Designing a nanobody against a ketosteroid isomerase

Our target is a ketosteroid isomerase from an unclassified Haladaptatus, possibly one domain of it: MDSEVVVRAYYDAIDAHDYETFAGLFAPDVVHYRPDRTIEGRDTLVSFMRDDRPNKETSHELSRIAENGGTTVAEGRLLDADGDVLFAFEDDFSLTDGQITEIRTRTR

Our starting nanobody is: EVKLVESGGGLVQPGGSLRLSCAASGSITKILAMGWYRQTPGKQRDLVADIYIYGKIKYGDSVKGRFTISRDNTKNTVYLQMNSLKPEDTAVYYCYGLFVGLGAYWGQGTQVTVSS

Modelled complex:
Amino acid sequence: MDSEVVVRAYYDAIDAHDYETFAGLFAPDVVHYRPDRTIEGRDTLVSFMRDDRPNKETSHELSRIAENGGTTVAEGRLLDADGDVLFAFEDDFSLTDGQITEIRTRTR
Amino acid sequence: EVKLVESGGGLVQPGGSLRLSCAASGSITKILAMGWYRQTPGKQRDLVADIYIYGKIKYGDSVKGRFTISRDNTKNTVYLQMNSLKPEDTAVYYCYGLFVGLGAYWGQGTQVTVSS
Repeated sequence: MDSEVVVRAYYDAIDAHDYETFAGLFAPDVVHYRPDRTIEGRDTLVSFMRDDRPNKETSHELSRIAENGGTTVAEGRLLDADGDVLFAFEDDFSLTDGQITEIRTRTR
Repeated sequence: EVKLVESGGGLVQPGGSLRLSCAASGSITKILAMGWYRQTPGKQRDLVADIYIYGKIKYGDSVKGRFTISRDNTKNTVYLQMNSLKPEDTAVYYCYGLFVGLGAYWGQGTQVTVSS
């Protein structure tokens, strides 16, 4: 219940360019495992999403959020500004005390 | 410390209306969601209505079309307008808030009784 709200806020804050809210969703030592790199630490993750990602004019289209064995899984597609699909993704979120501690991303 | 204070409950006849308020105060952070759940004795708390940080709203199936949630961000307050009340709406109504970095908080609840 609470984890689904936090996970939806993760995507919504990225799409809204609300990096203050985005930063507040994470434990200080959060780790984001991506296919291409591992990002360690809240400040690094926020800086990456605010400043370094290749396309900031995107939106997340979620198809499913579900809790599975202590993690929260989100599936969806990343869309560009024209609504074209850039890729599909599956994210596994781990939360402790309402904060995200780990994200593991897979793309298709 | 966050406090959620509900008001507006009471006794009302079937077909009547009530308006609930819930104000968040204390050392609050940005609000991810605020809303209302209700509980009858021996049952789980059921969603009545939630309003999320960027304006999306979710209603429980049994209240759609009859209840309306709204908020005043300048007062950190949510309101629940309950119209066309039925005996089945009798419950304790709990305010709920989810705050960035702080987690979930619940009010102490307010009784709504719909009876002749």

The site is mostly helical, covering target residues S3 to A16 and E20 to L25, with D2 and D18 in adjoining loops and D97 to Q99 alongside. At the outset, binder K30 forms a salt bridge with target D18 and a hydrogen bond to T21. Binder Y54 lies across target D12, A13 and A16 and hydrogen-bonds to D18, while binder Y96 hydrogen-bonds to target D2. Binder L32, A33, L98 and V100 supply nonpolar contacts.

Every structure and binding verdict here comes from computation, not experiment. Numbering runs sequentially along each chain, with no antibody scheme, and all edits are to the binder.

Round 1. L32Q/Y96H brings a large predicted decline from the starting design. L32, in CDR1, rested against target L25, and Y96, in CDR3, hydrogen-bonded to target D2. The variant has no reliable pose. Putting an amide on a greasy surface and shortening a hydrogen-bond donor could each be costly, but we cannot separate them.

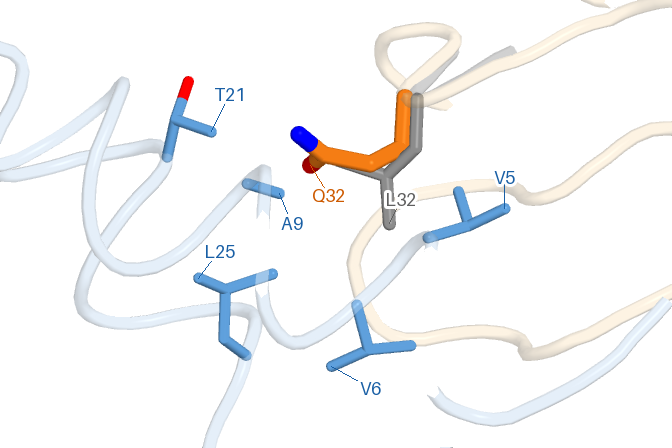
L32Q near target V5, A9 and L25, with the old side chain gray, the new one orange and target residues blue. Here and below, any dashes link polar atoms that lie close in one sampled model; only those that persist from model to model count as bonds in the text.

Round 2. It would seem that K56D/L98Y leaves predicted affinity higher. In CDR3, Y98 keeps leucine's contacts with target D2 and V5, adds V6, and hydrogen-bonds to the backbone of target G98. Binder L32 also picks up target V5 and A9. In CDR2, K56 only grazed target D12, and D56 now puts a like charge near it. Tyrosine is the more plausible contributor, though neither edit is isolated. We carry both forward.

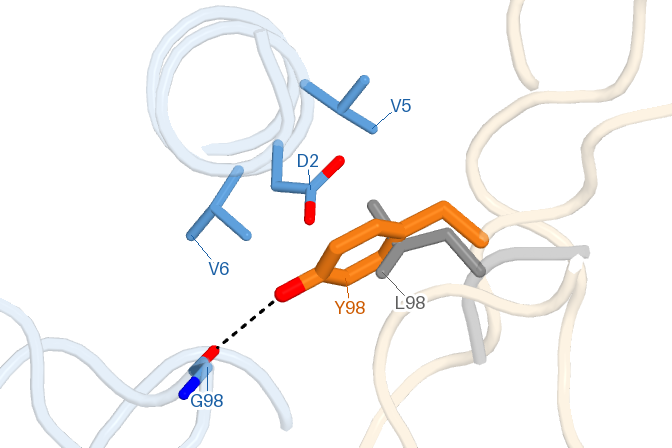
L98Y with target D2, V5, V6 and G98.

Round 3. For F99Y, the computed verdict is detrimental. Neither side chain makes lasting contact with the target from this CDR3 position, so the contacts do not explain why an added hydroxyl matters.

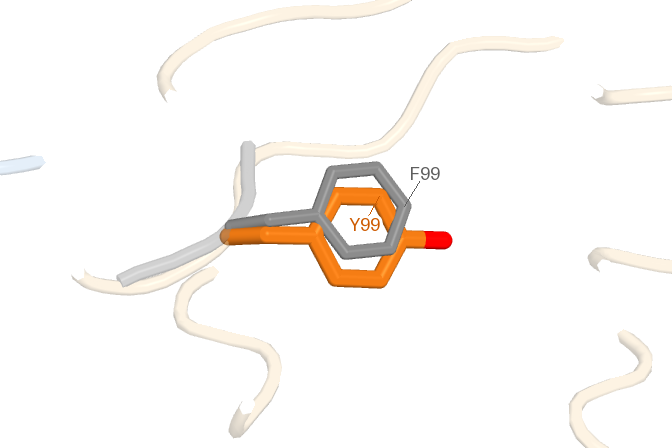
F99Y, with no target residue close enough to draw.

Round 4. The predicted binding outlook for K30R is about neutral. In CDR1, arginine keeps the salt bridge to target D18 and the hydrogen bond to T21, reaches E20 too, and loses the packing against T21. Either positive side chain seems to suit this acidic patch. K30 stays.

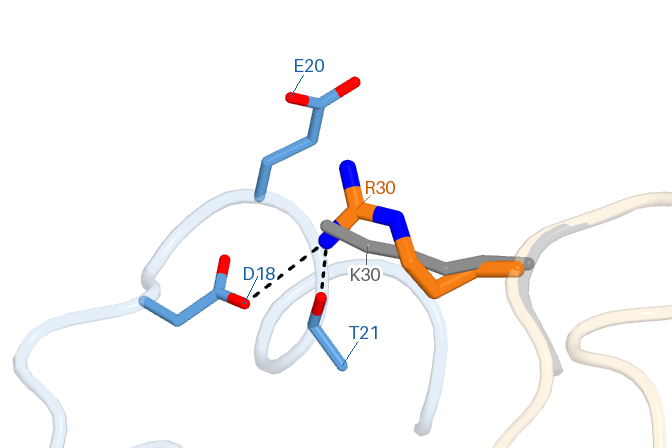
K30R with target D18, E20 and T21.

Round 5. Y52F/Y54L falls far below the best design so far in predicted affinity. In CDR2, F52 keeps contact with target R8 and adds V5. L54 holds on to target D12 and A16 but loses A13 and D18, having no hydroxyl to offer the aspartate. Binder Y96 also loses its bond to target D2. These losses may outweigh a new salt bridge between binder D56 and target R8.

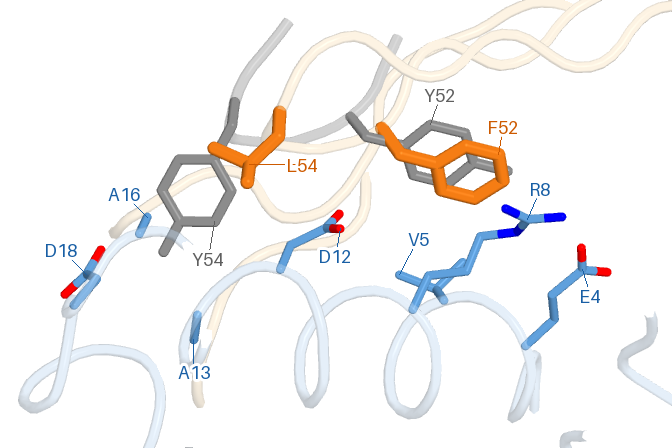
Y52F/Y54L with target V5, R8, D12, A13, A16 and D18.

Round 6. A104Y appears to raise affinity in the model. The CDR3 alanine hardly reached target D2, whereas tyrosine hydrogen-bonds to its backbone and packs against target V5 and G98, apparently filling unused space. Elsewhere, binder K30 gains a salt bridge to target E20, and binder Y52 packs on target A9 and bonds to its backbone. A few packing contacts go, including binder L32 against target L25. We keep Y104 alongside D56 and Y98.

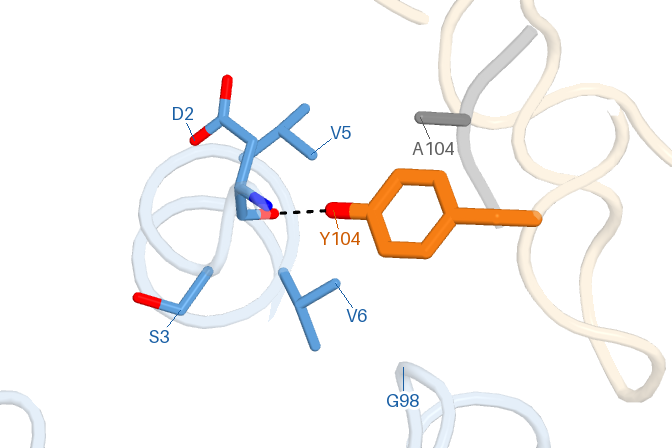
A104Y with target D2, V5, V6 and G98.

Round 7. The model judges I53L/Y54R detrimental to binding. In CDR2, I53 only brushed target T21, while L53 packs against A9 and D12. R54 touches target D12 and A16 and bonds to D12 through its own backbone, but loses A13 and the hydrogen bond to D18. A positive charge here does not seem to replace what tyrosine offers, although L53 may share the blame.

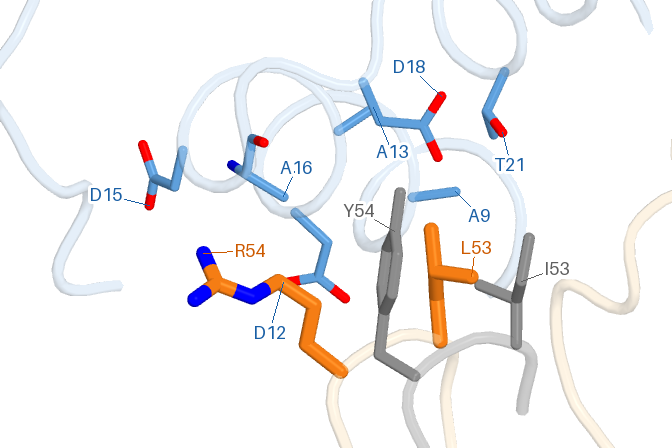
I53L/Y54R with target A9, D12, A13, A16 and D18.

Round 8. For G101E, the predicted outlook is strongly negative. This CDR3 glycine made a backbone-to-backbone hydrogen bond with target G24. Glutamate loses it and merely skims target G24 and Q99. Such a close approach may leave no room for a side chain, or may need a backbone shape that glycine adopts most easily.

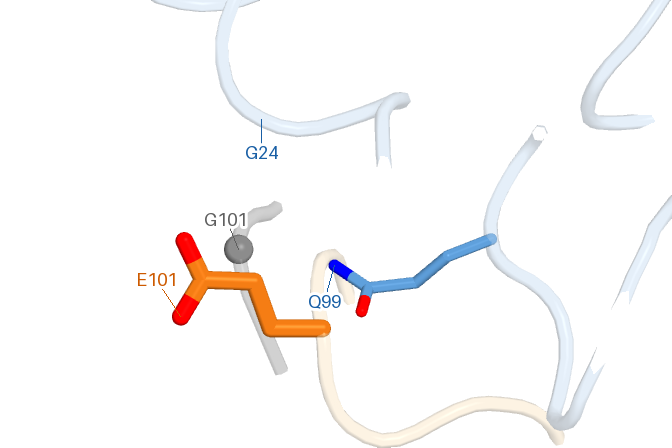
G101E with target G24 and Q99.

Round 9. I53P gives a steep decline in predicted affinity. Isoleucine had little contact beyond a graze of target T21, yet with proline the model finds no dependable pose. Proline restricts the backbone and removes its amide hydrogen, which could distort CDR2 between the contacting tyrosines Y52 and Y54.

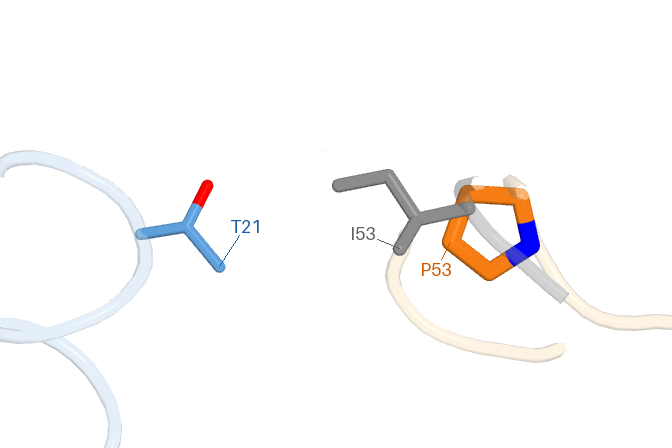
I53P with target T21.

Round 10. L32I/Y98K seems to leave modelled affinity much lower. Binder L32 packed against target V5 and A9, while binder Y98 covered target V6 and G98 and bonded to the G98 backbone. No trustworthy pose remains. Both a reshaped hydrophobe and a charge in place of a ring could disturb that packing.

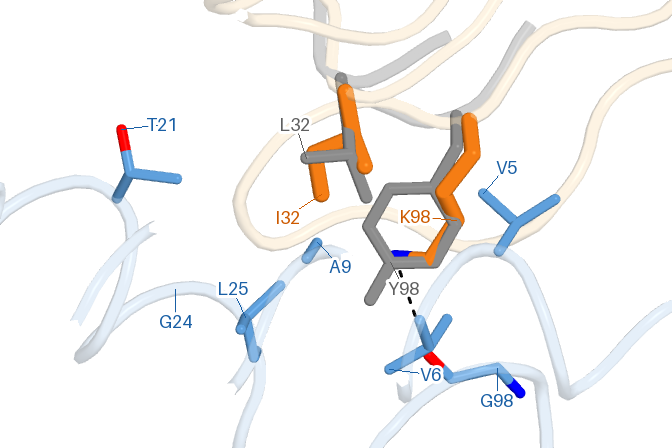
L32I/Y98K with target V5, V6, A9 and G98.

Round 11. The computed verdict on G101K/G103S is strongly detrimental. K101 loses the backbone bond to target G24, and S103, also in CDR3, gives up glycine's faint contact with target D97. Opposite charges at 101 have now cost the same bond, suggesting that the side chain's presence matters more than its sign. Serine's share is unknown.

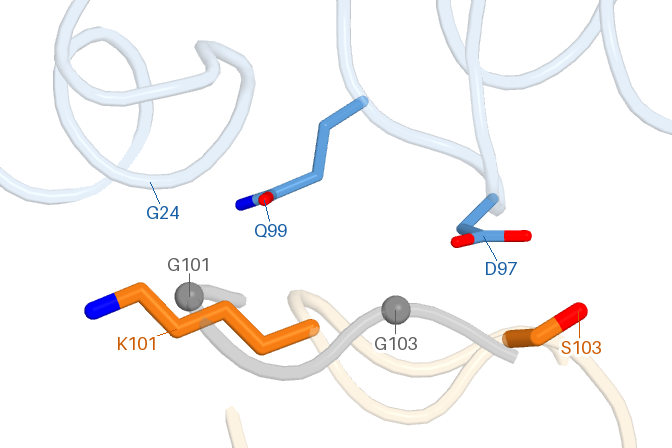
G101K/G103S with target G24, D97 and Q99.

Round 12. The binding outlook for Y54S/V100H is negative in the model. In CDR3, H100 keeps valine's contacts with target T21 and G24, adds L25 and bonds to the T21 backbone. The small S54, however, retains only target D12. The pose shifts, and binder K30 loses its links to target E20 and T21. Either edit could be responsible.

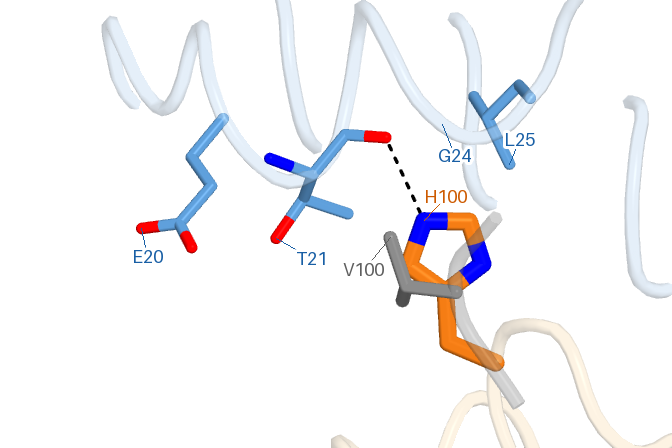
V100H with target E20, T21, G24 and L25.

Round 13. L32I alone drops far below the best design so far in predicted affinity. Isoleucine touches target L25 in place of V5 and A9, and binder Y52 loses its hold on target A9. The two side chains are isomers, so shape is the likely issue: branching next to the backbone may fit this helix face poorly.

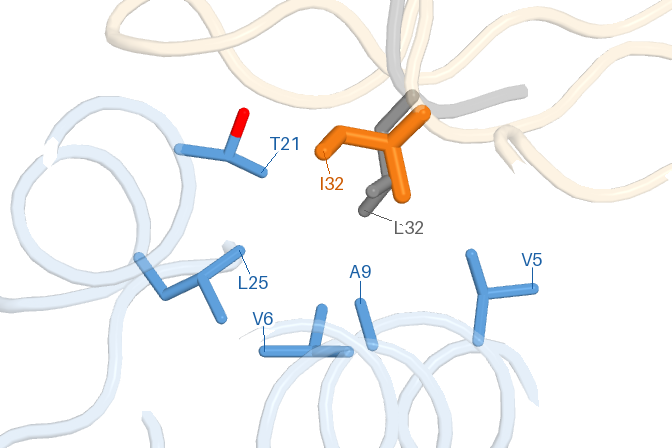
L32I with target V5, A9 and L25.

Round 14. It would seem that Y104H leaves predicted affinity far lower. Histidine still hydrogen-bonds to target D2, but the packing against V5 and G98 is gone. Binder Y98 also loses its bond to the target G98 backbone. A hydrogen bond alone appears insufficient here without the larger ring.

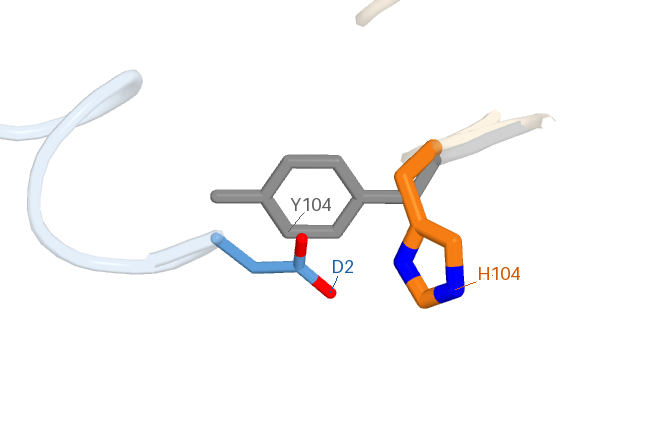
Y104H with target D2, the old binder laid onto the new pose.

Round 15. The model rates L32F/Y98Q as highly detrimental, and yields no credible pose. Phenylalanine may be too bulky where leucine met target V5 and A9, and glutamine has no ring to lay against target V6 and G98. We cannot apportion the loss.

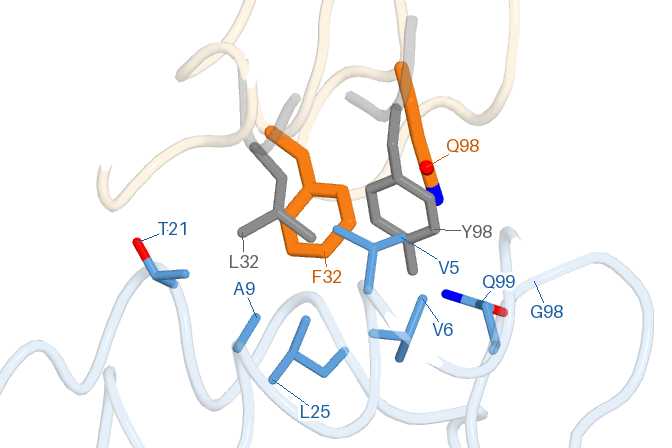
L32F/Y98Q with target V5, V6, A9 and G98.

Round 16. For G101N, the predicted outlook is sharply negative. Asparagine makes only glancing contact with target G24 and Q99, and the backbone bond to G24 disappears. It is uncharged and often tolerates glycine-like conformations, which strengthens the inference that this spot has no room for a side chain.

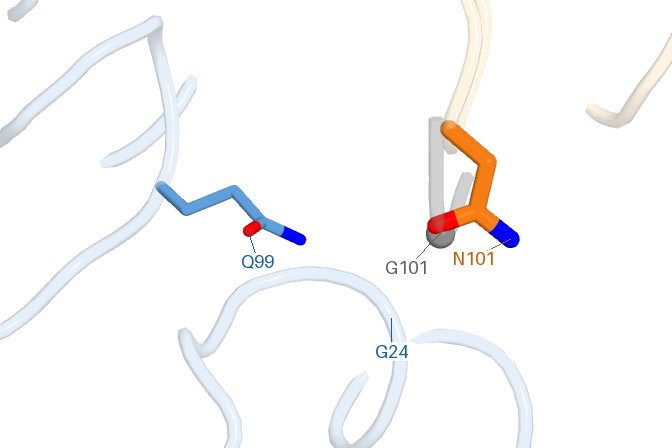
G101N with target G24 and Q99.

Round 17. Y98H shows a large predicted decline from the best design so far. Histidine sits against target D2 and V5, losing V6, G98 and the bond to the G98 backbone. This single edit suggests that a ring is not enough, and that tyrosine's reach and hydroxyl matter.

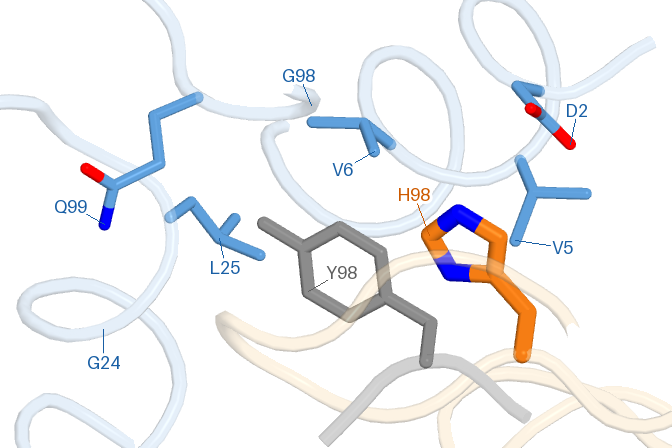
Y98H with target D2, V5, V6 and G98.

The best design overall is the one from round 6, carrying K56D/L98Y/A104Y. It has a confidently modelled interface and is predicted to bind far better than the starting design: EVKLVESGGGLVQPGGSLRLSCAASGSITKILAMGWYRQTPGKQRDLVADIYIYGDIKYGDSVKGRFTISRDNTKNTVYLQMNSLKPEDTAVYYCYGYFVGLGYYWGQGTQVTVSS

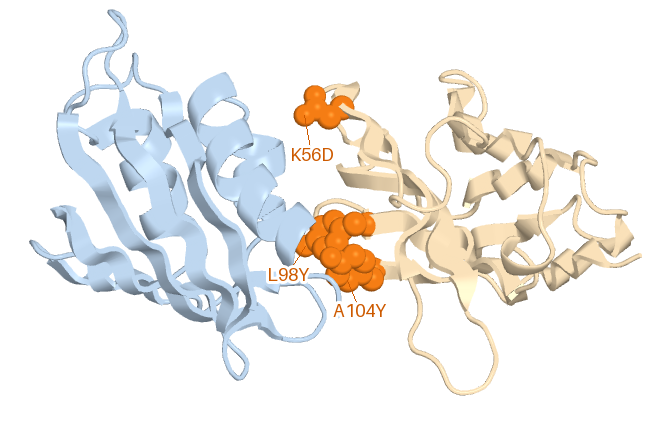
The whole final complex, with the target pale blue, the binder pale orange and side chains that differ from the start as orange spheres.

So what does this target want? The predictions favor tyrosines at binder positions 98 and 104, packing around target V5, V6 and G98 while hydrogen-bonding to exposed backbone. They favor leucine at 32 against target V5 and A9, and glycine at 101 for the backbone bond to target G24. At 30, lysine or arginine suits the acidic target pair D18 and E20.

Binder Y52 and Y54 cover the target helix and hydrogen-bond to target A9, D12 and D18. Both look worth keeping, although they were only changed in paired edits. In the final model, support comes from binder V100 on target T21 and G24, a salt bridge from binder K58 to target E4, and framework Y37 and W106 at target D2 and M1. The value of binder D56 on its own is unresolved.

The predictions argue against side chains at binder position 101, proline at 53, histidine at 98 or 104, and even seemingly conservative edits such as L32I and F99Y.